# Mutating a minibinder against a Lactobacillus helveticus mucin binding domain

The target was a mucin binding domain-containing protein from Lactobacillus helveticus, of which this sequence may represent one domain: MAETSENPETETQEAVINFIDLDQNGKQLTSSGVLRGMPGESINDLYSSEIPLKVIKKAGYKVVFNNFDIPGVTQRFSNNKVMIQIFTIGLSKKDSTEGNN

Its binding site spanned strands carrying Ile20, Val64, Phe65, Ile86, Phe87 and Thr88, and loops carrying Leu22, Asn25, Asn67, Met83 and Ile84.

The starting design was a helical minibinder of 94 residues: QFLEIDLSGFSEKLQKVAEPIIKNIEKVLKKEVKKSGSKSESEFIRIYIKLVFKFLKKFKKDFPSPEDYKEFLALLFSNPAVQQLMKFLLRILQ

Modelled complex:
């Protein structure tokens, strides 16, 4: 438990990778849970989406967008203490709306 | 006080569809934040997800293509967009 919230520079930052079902209004399929680290540290070094994505893809889902695993980008804990970082991976079994609207 | 989500990378057609959706999300978020008074950042994100899908379902056919719809979804859930959302909500709570 943090002793005080007045010293954001001395406390860890929080991040979550969220896996959502786009066919069910963003219902959470799974998450990384809360990841903690110091500003500037690599989140990608602490967490790999590979294992949960392998399971989710075997269940028939396709990745529509992935805001965590971006080629050439290292996701890092920010120094914006007041806001948890949320990285979202959007998944769908239908890839697009039926009927091509 | 609008959500400062950067749409400049989108086509003019996509911007015209996206702008009213963002404004509607902003309007309803203002009401929900004022009602809650004590909601955590995690609860605000859950409310945001709910509102995004509520309005996107309503306007899905207005998107120029399915790819534009997916691109807008990706933007709304990008870390910069979520950070702008939280800054907006914190300003409202003051």

It met the target through helices 2, 3 and 4. Each mutant was made from the best design so far, called the working design, and compared with it. All structures and outcomes here were computed, and none came from an assay. Below, target residues are labelled as such, and all others belong to the binder.

## Asparagine in place of Val82

This helix 4 mutation was predicted to be helpful and entered the working design. Valine had made no lasting contact, whereas asparagine hydrogen-bonded to the backbone of target Ile86, which a hydrocarbon side chain cannot do. That bond probably contributed, although Leu89 also gained contact with target Met83.

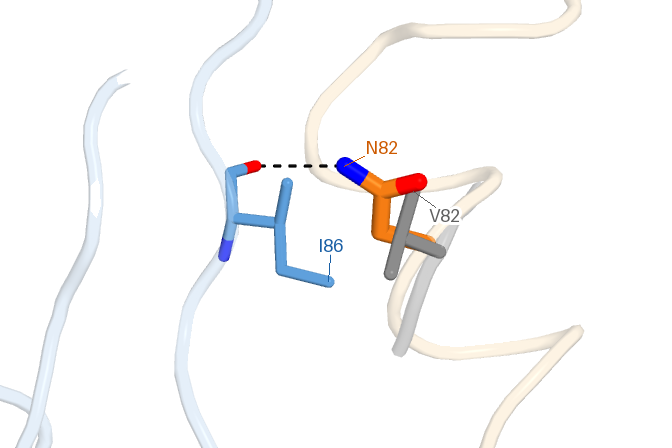
Asparagine (orange) in place of Val82 (gray), with target Ile86 (blue). In every panel, a dashed line is a polar contact in that particular model; the text follows the consensus of the predictions, so the two can differ.

## Leucine in place of Phe53, arginine in place of Tyr69

Predicted binding was sharply reduced, and the pair was dropped. Phe53 in helix 2 had covered target Leu22, Asn25 and Gly26, while Tyr69 in helix 3 had touched target Thr97. The mutant could not be placed reliably, leaving the cause unresolved.

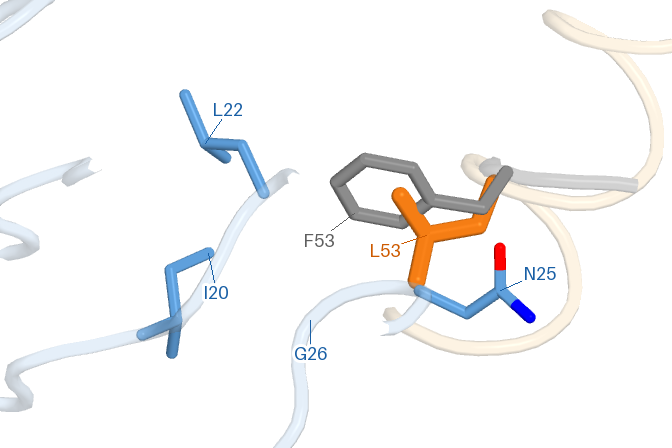
Leucine in place of Phe53, overlaid on the earlier pose, with target Leu22, Asn25 and Gly26.

## Tyrosine in place of Ile49, phenylalanine in place of Met86

These mutations were expected to hurt badly and were discarded. Ile49 in helix 2 had rested against target Gly26, and Met86 in helix 4 against target Met83. Aromatic rings may have crowded these spots, but no dependable complex emerged to show it.

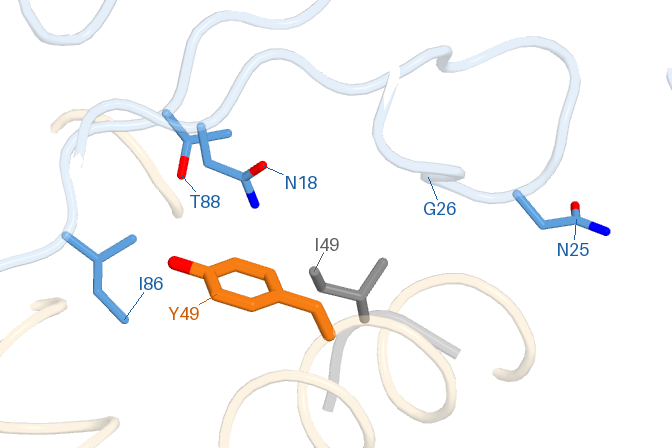
Tyrosine in place of Ile49, overlaid on the earlier pose, with target Asn18, Gly26 and Ile86.

## Arginine in place of Lys60, lysine in place of Pro66, serine in place of Ala74

This mutant was predicted to be very harmful and was set aside. Lys60 had contacted target Thr97 and Glu98, Pro66 had grazed target Thr97, and Ala74 in helix 3 had sat against target Phe65. A polar serine might suit that ring poorly, though the new arrangement was uncertain.

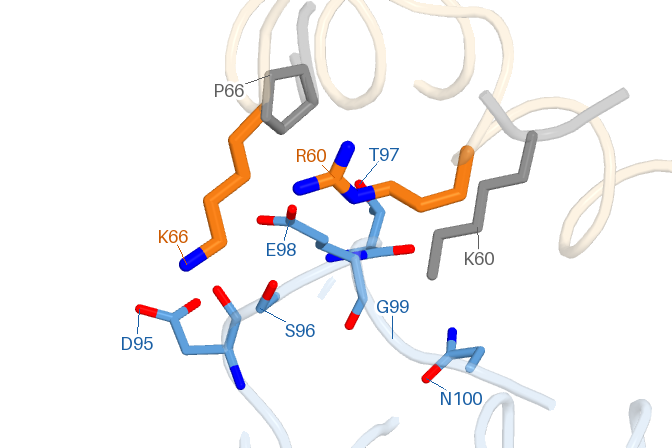
Lysine in place of Pro66 and arginine in place of Lys60, overlaid on the earlier pose, with target Thr97 and Glu98.

## Glutamine in place of Met86

This mutation alone greatly reduced predicted binding, so the working design stood. A polar amide may have replaced methionine's hydrophobic contact with target Met83 poorly, but the mutant gave no trustworthy geometry.

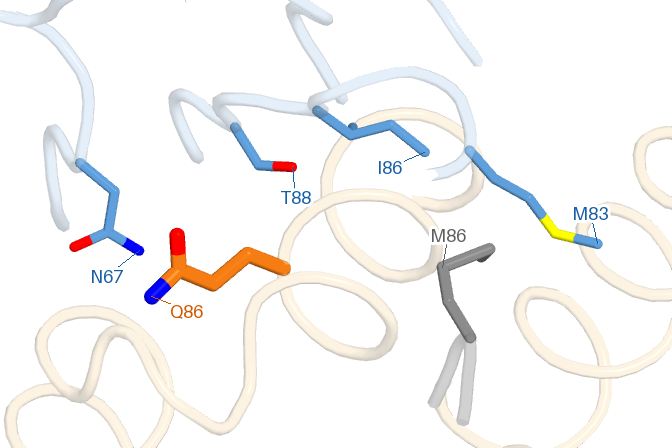
Glutamine in place of Met86, overlaid on the earlier pose, with target Met83 and Ile86.

## Phenylalanine in place of Leu73, valine in place of Met86

The modelled interface deteriorated severely, and neither mutation was kept. Leu73 in helix 3 had met target Leu22. Phenylalanine may have been too bulky there, or valine too short to reach target Met83. Without a settled pose, both remained guesses.

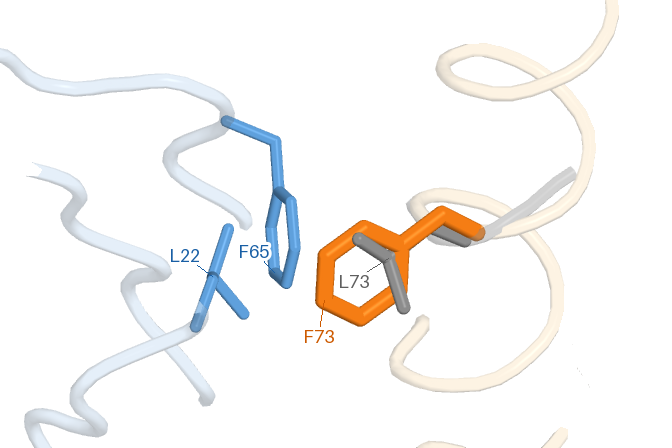
Phenylalanine in place of Leu73, overlaid on the earlier pose, with target Leu22 and Phe65.

## Arginine in place of Lys57, leucine in place of Lys60

This helix 2 pair was expected to hurt greatly and was rejected. Lys57 had hydrogen-bonded to target Asn25, and Lys60 had lain against target Thr97 and Glu98. Removing a positive charge beside glutamate may have mattered, but the new contacts could not be established.

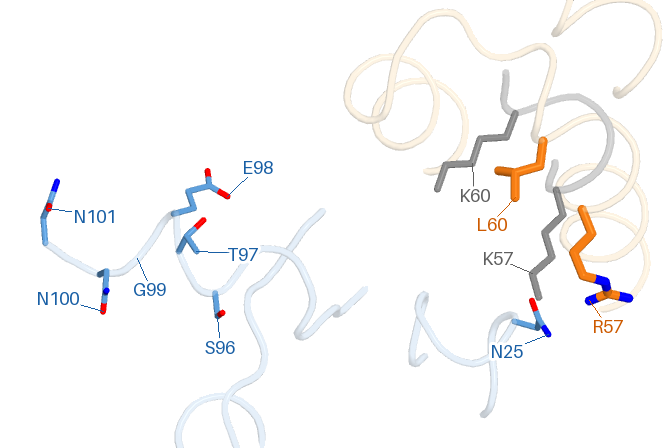
Leucine in place of Lys60 and arginine in place of Lys57, with target Asn25, Thr97 and Glu98.

## Isoleucine in place of Leu56, lysine in place of Pro66, serine in place of Ala74

Predicted binding fell steeply, and the mutant was dropped. Leu56 in helix 2 had lacked a stable target contact. The other mutations, near target Thr97 and Phe65, had now appeared together in two mutants with unreliable poses, casting suspicion on them without separating their effects.

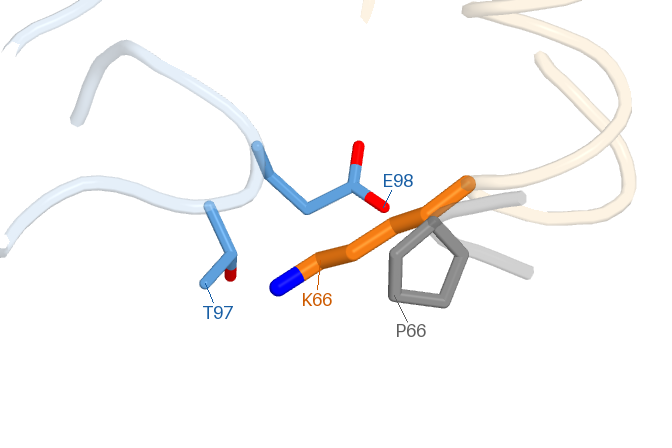
Lysine in place of Pro66, with target Thr97 and Glu98.

## Leucine in place of Ser42, proline in place of Asn79

The modelled interface improved, and both mutations were carried forward. Unlike serine, Leu42 in helix 2 brushed target Ile84 and Ile86. In helix 4, proline gave up a hydrogen bond to target Gln75, retained contact with target Phe87 and reached target Asn67. Asn82 also settled against target Ile86. The added packing plausibly outweighed the lost bond.

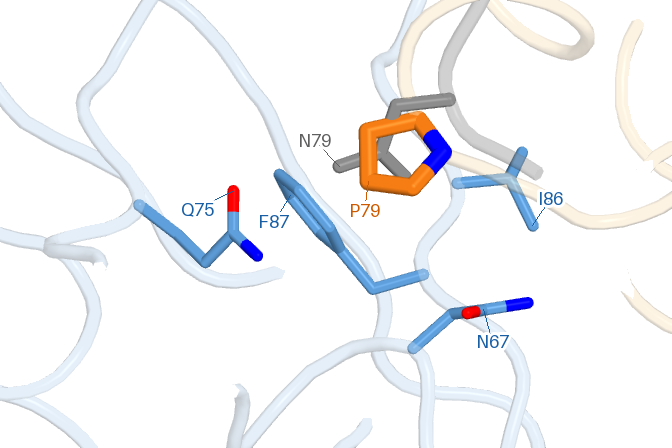
Proline in place of Asn79, with target Asn67, Gln75 and Phe87.

## Tyrosine in place of Ala74, valine in place of Pro79

This pair was predicted to be strongly harmful and was discarded. Tyrosine still touched target Phe65, and both leaned on and hydrogen-bonded to target Asn67. Valine kept target Phe87 but lost proline's contact with target Asn67. These modest shifts did not explain so large a decline.

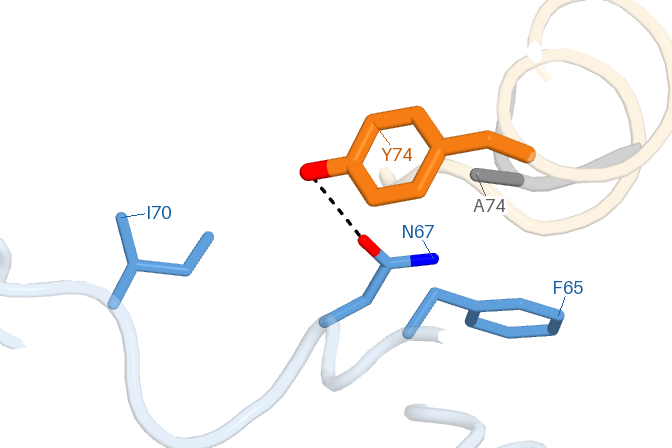
Tyrosine in place of Ala74, with target Phe65, Asn67 and Ile70.

## Asparagine in place of Pro79, valine in place of Leu89

Predicted binding was improved, making this the working design. The restored Asn79 stayed against target Phe87 and now hydrogen-bonded to the backbone of target Asn67. Further along helix 4, valine lost leucine's faint contact with target Met83. The result suggested that proline had not been essential to the earlier gain.

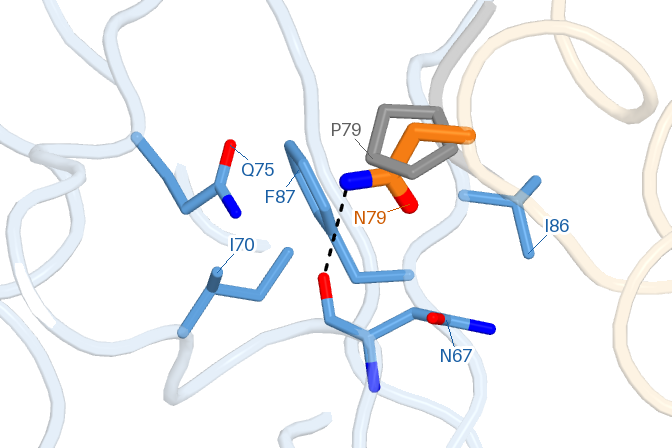
Asparagine in place of Pro79, with target Asn67 and Phe87.

## Tyrosine in place of Glu41

This helix 2 mutation was expected to hurt and was not kept. Both side chains rested on target Ile84. Ala74 regained a backbone hydrogen bond to target Asn67 while Asn79 lost its bond to that residue, an exchange offering no clear explanation.

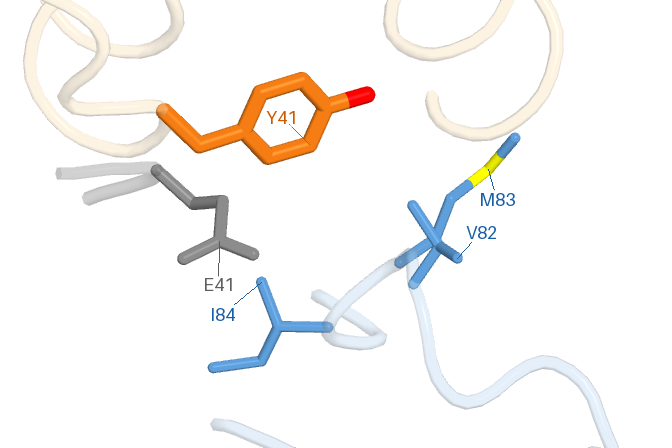
Tyrosine in place of Glu41, with target Val82, Met83 and Ile84.

## Threonine in place of Ala74, valine in place of Phe77

The modelled interface deteriorated greatly, and this helix 3 pair was rejected. Both positions still touched target Phe65, but valine lost the ring's reach to target Ile20. Leu73 also left target Leu22, and Asn79 lost its bond to target Asn67. New backbone bonds to target Asn67 and Thr88 apparently did not compensate. Both replacements branch near the backbone, which may have strained the helix.

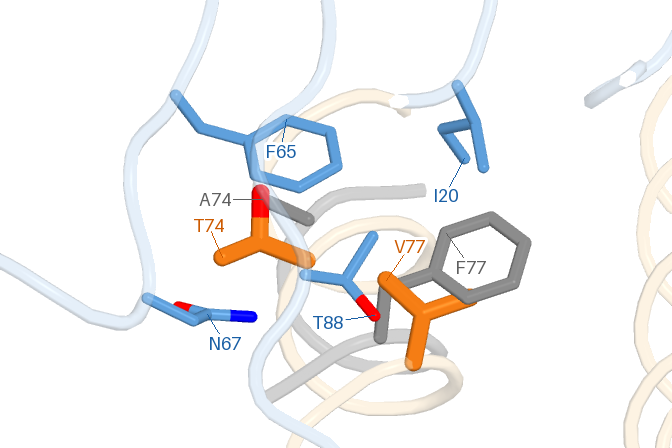
Valine in place of Phe77 and threonine in place of Ala74, with target Ile20, Phe65, Asn67 and Thr88.

## Phenylalanine in place of Ile49, glutamine in place of Asn79

Predicted binding was much reduced, and the working design stood. Phenylalanine met target Ile20, Ile86 and Thr88 instead of target Gly26, perhaps displacing Phe77, which lost target Ile20. Glutamine kept target Phe87 but not the bond to target Asn67. Glu41 also approached target Glu14, a potentially repulsive pairing.

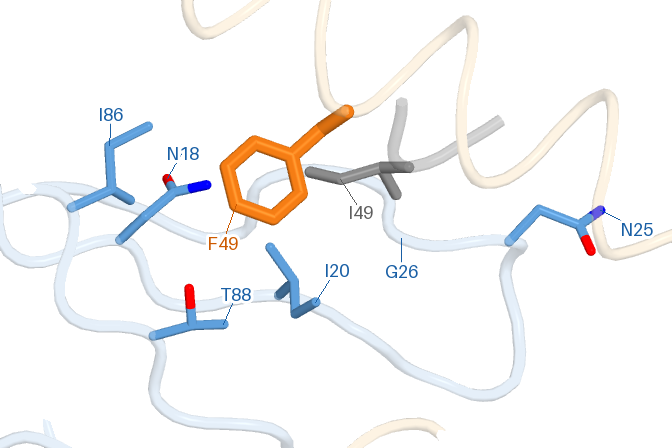
Phenylalanine in place of Ile49, with target Ile20, Gly26, Ile86 and Thr88.

## Asparagine in place of Ile45, leucine in place of Phe77, glutamine in place of Met86

Together these were predicted to be helpful, and all joined the working design. Asn45 in helix 2 preserved contact with target Ile86. Leu77 lost target Ile20 but held target Phe65 and Thr88, adding a backbone hydrogen bond to the latter. Gln86 traded contact with target Met83 for a bond to the backbone of target Ile84, and Leu42 nestled against target Val16 and Ile86. Since Gln86 alone had been predicted to hurt, its effect seemingly depended on the surrounding sequence.

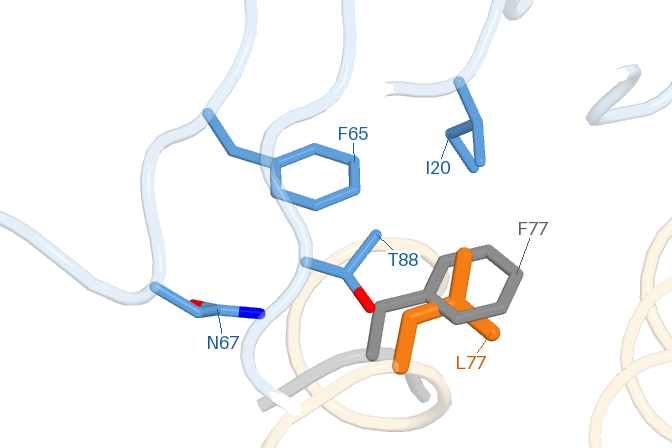
Leucine in place of Phe77, with target Ile20, Phe65, Asn67 and Thr88.

## Methionine in place of Leu90

Predicted binding was essentially unchanged, so leucine stayed. Leu90 in helix 4 had only grazed target Met83, whereas methionine lay against target Val82 and Met83. The extra contact brought no evident benefit.

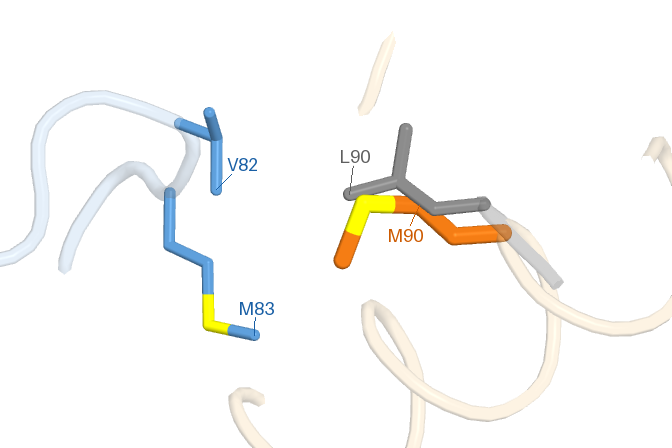
Methionine in place of Leu90, with target Val82 and Met83.

## Alanine in place of Ile49, leucine in place of Ala74

This pair was expected to hurt severely and was dropped. Alanine may have left a gap by target Gly26, or leucine may have crowded target Phe65. No credible pose was available to decide.

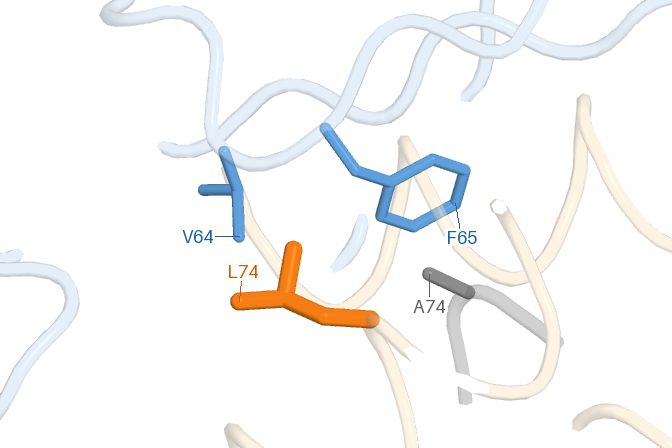
Leucine in place of Ala74, overlaid on the earlier pose, with target Val64 and Phe65.

## Glutamate in place of Lys57, histidine in place of Asn79

The modelled interface deteriorated, and neither mutation was retained. Glutamate lost lysine's hydrogen bond to target Asn25. Histidine still touched target Phe87 but lacked the bond Asn79 had by then formed with the backbone of target Ile86. Leu77 also lost its bond to target Thr88, so poorer hydrogen bonding was a likely cause.

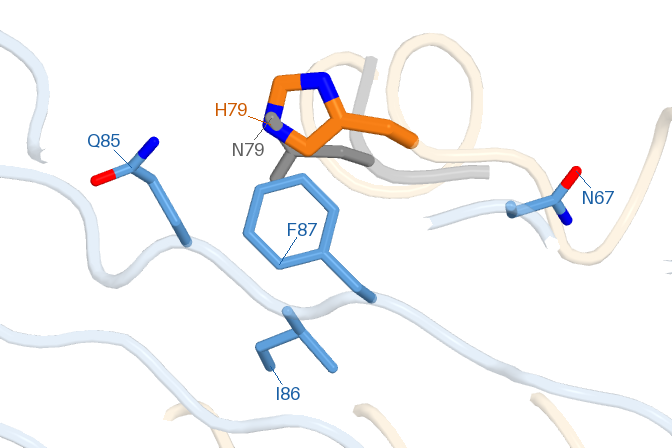
Histidine in place of Asn79, with target Ile86 and Phe87.

## Leucine in place of Phe53, isoleucine in place of Lys70

These mutations were expected to help, and both were kept. Leu53 held target Leu22 and Asn25 but released target Gly26. In helix 3, Ile70 kept lysine's contact with target Val64, perhaps as a better hydrophobic match. Glu41 gained a bond to the backbone of target Ile84, while Lys57 lost its bond to target Asn25. Leucine's earlier poor showing may therefore have reflected the accompanying Arg69 or the older background.

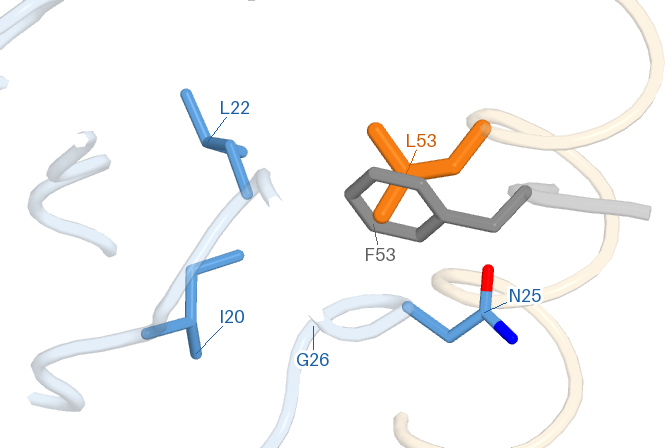
Leucine in place of Phe53, with target Leu22, Asn25 and Gly26.

## The final design and what the predictions favored

That last mutant was the best overall, with predicted binding greatly improved over the start: QFLEIDLSGFSEKLQKVAEPIIKNIEKVLKKEVKKSGSKSELEFNRIYIKLVLKFLKKFKKDFPSPEDYIEFLALLLSNPANQQLQKFVLRILQ

It carried the new residues Leu42, Asn45, Leu53, Ile70, Leu77, Asn82, Gln86 and Val89.

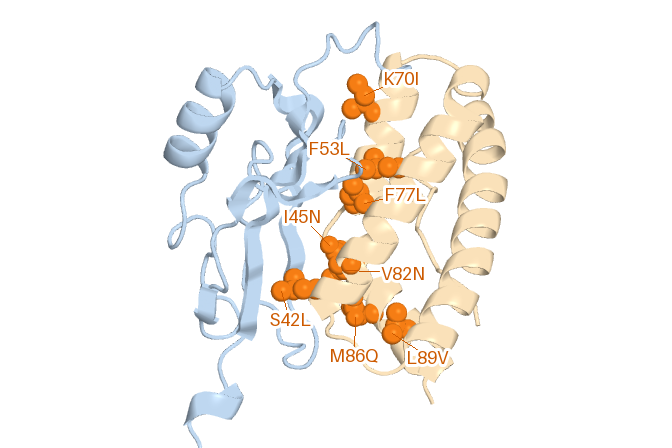
The final complex, with the target pale blue, the binder pale orange and side chains differing from the start as orange spheres.

The predictions favored aliphatic side chains over the target's hydrophobic patches: Leu42 on target Ile84 and Ile86, Leu53 and Leu73 on target Leu22, Ile70 on target Val64, and Leu73, Leu77 and the small Ala74 around target Phe65.

They also favored polar side chains able to reach the target's backbone. In the final model, Glu41 and Asn82 bonded to target Ile84 and Asn79 to target Ile86, while Gln86 and Lys87 rested on target Met83. Only Asn82 was predicted to help as a lone mutation.

The predictions argued against tyrosine at binder position 41 and against replacing Ile49 or Ala74, although neither of those two was mutated alone. Every mutant that introduced an aromatic ring had reduced predicted binding, so moderate hydrophobic side chains and well-placed amides appeared to suit this site better than added bulk.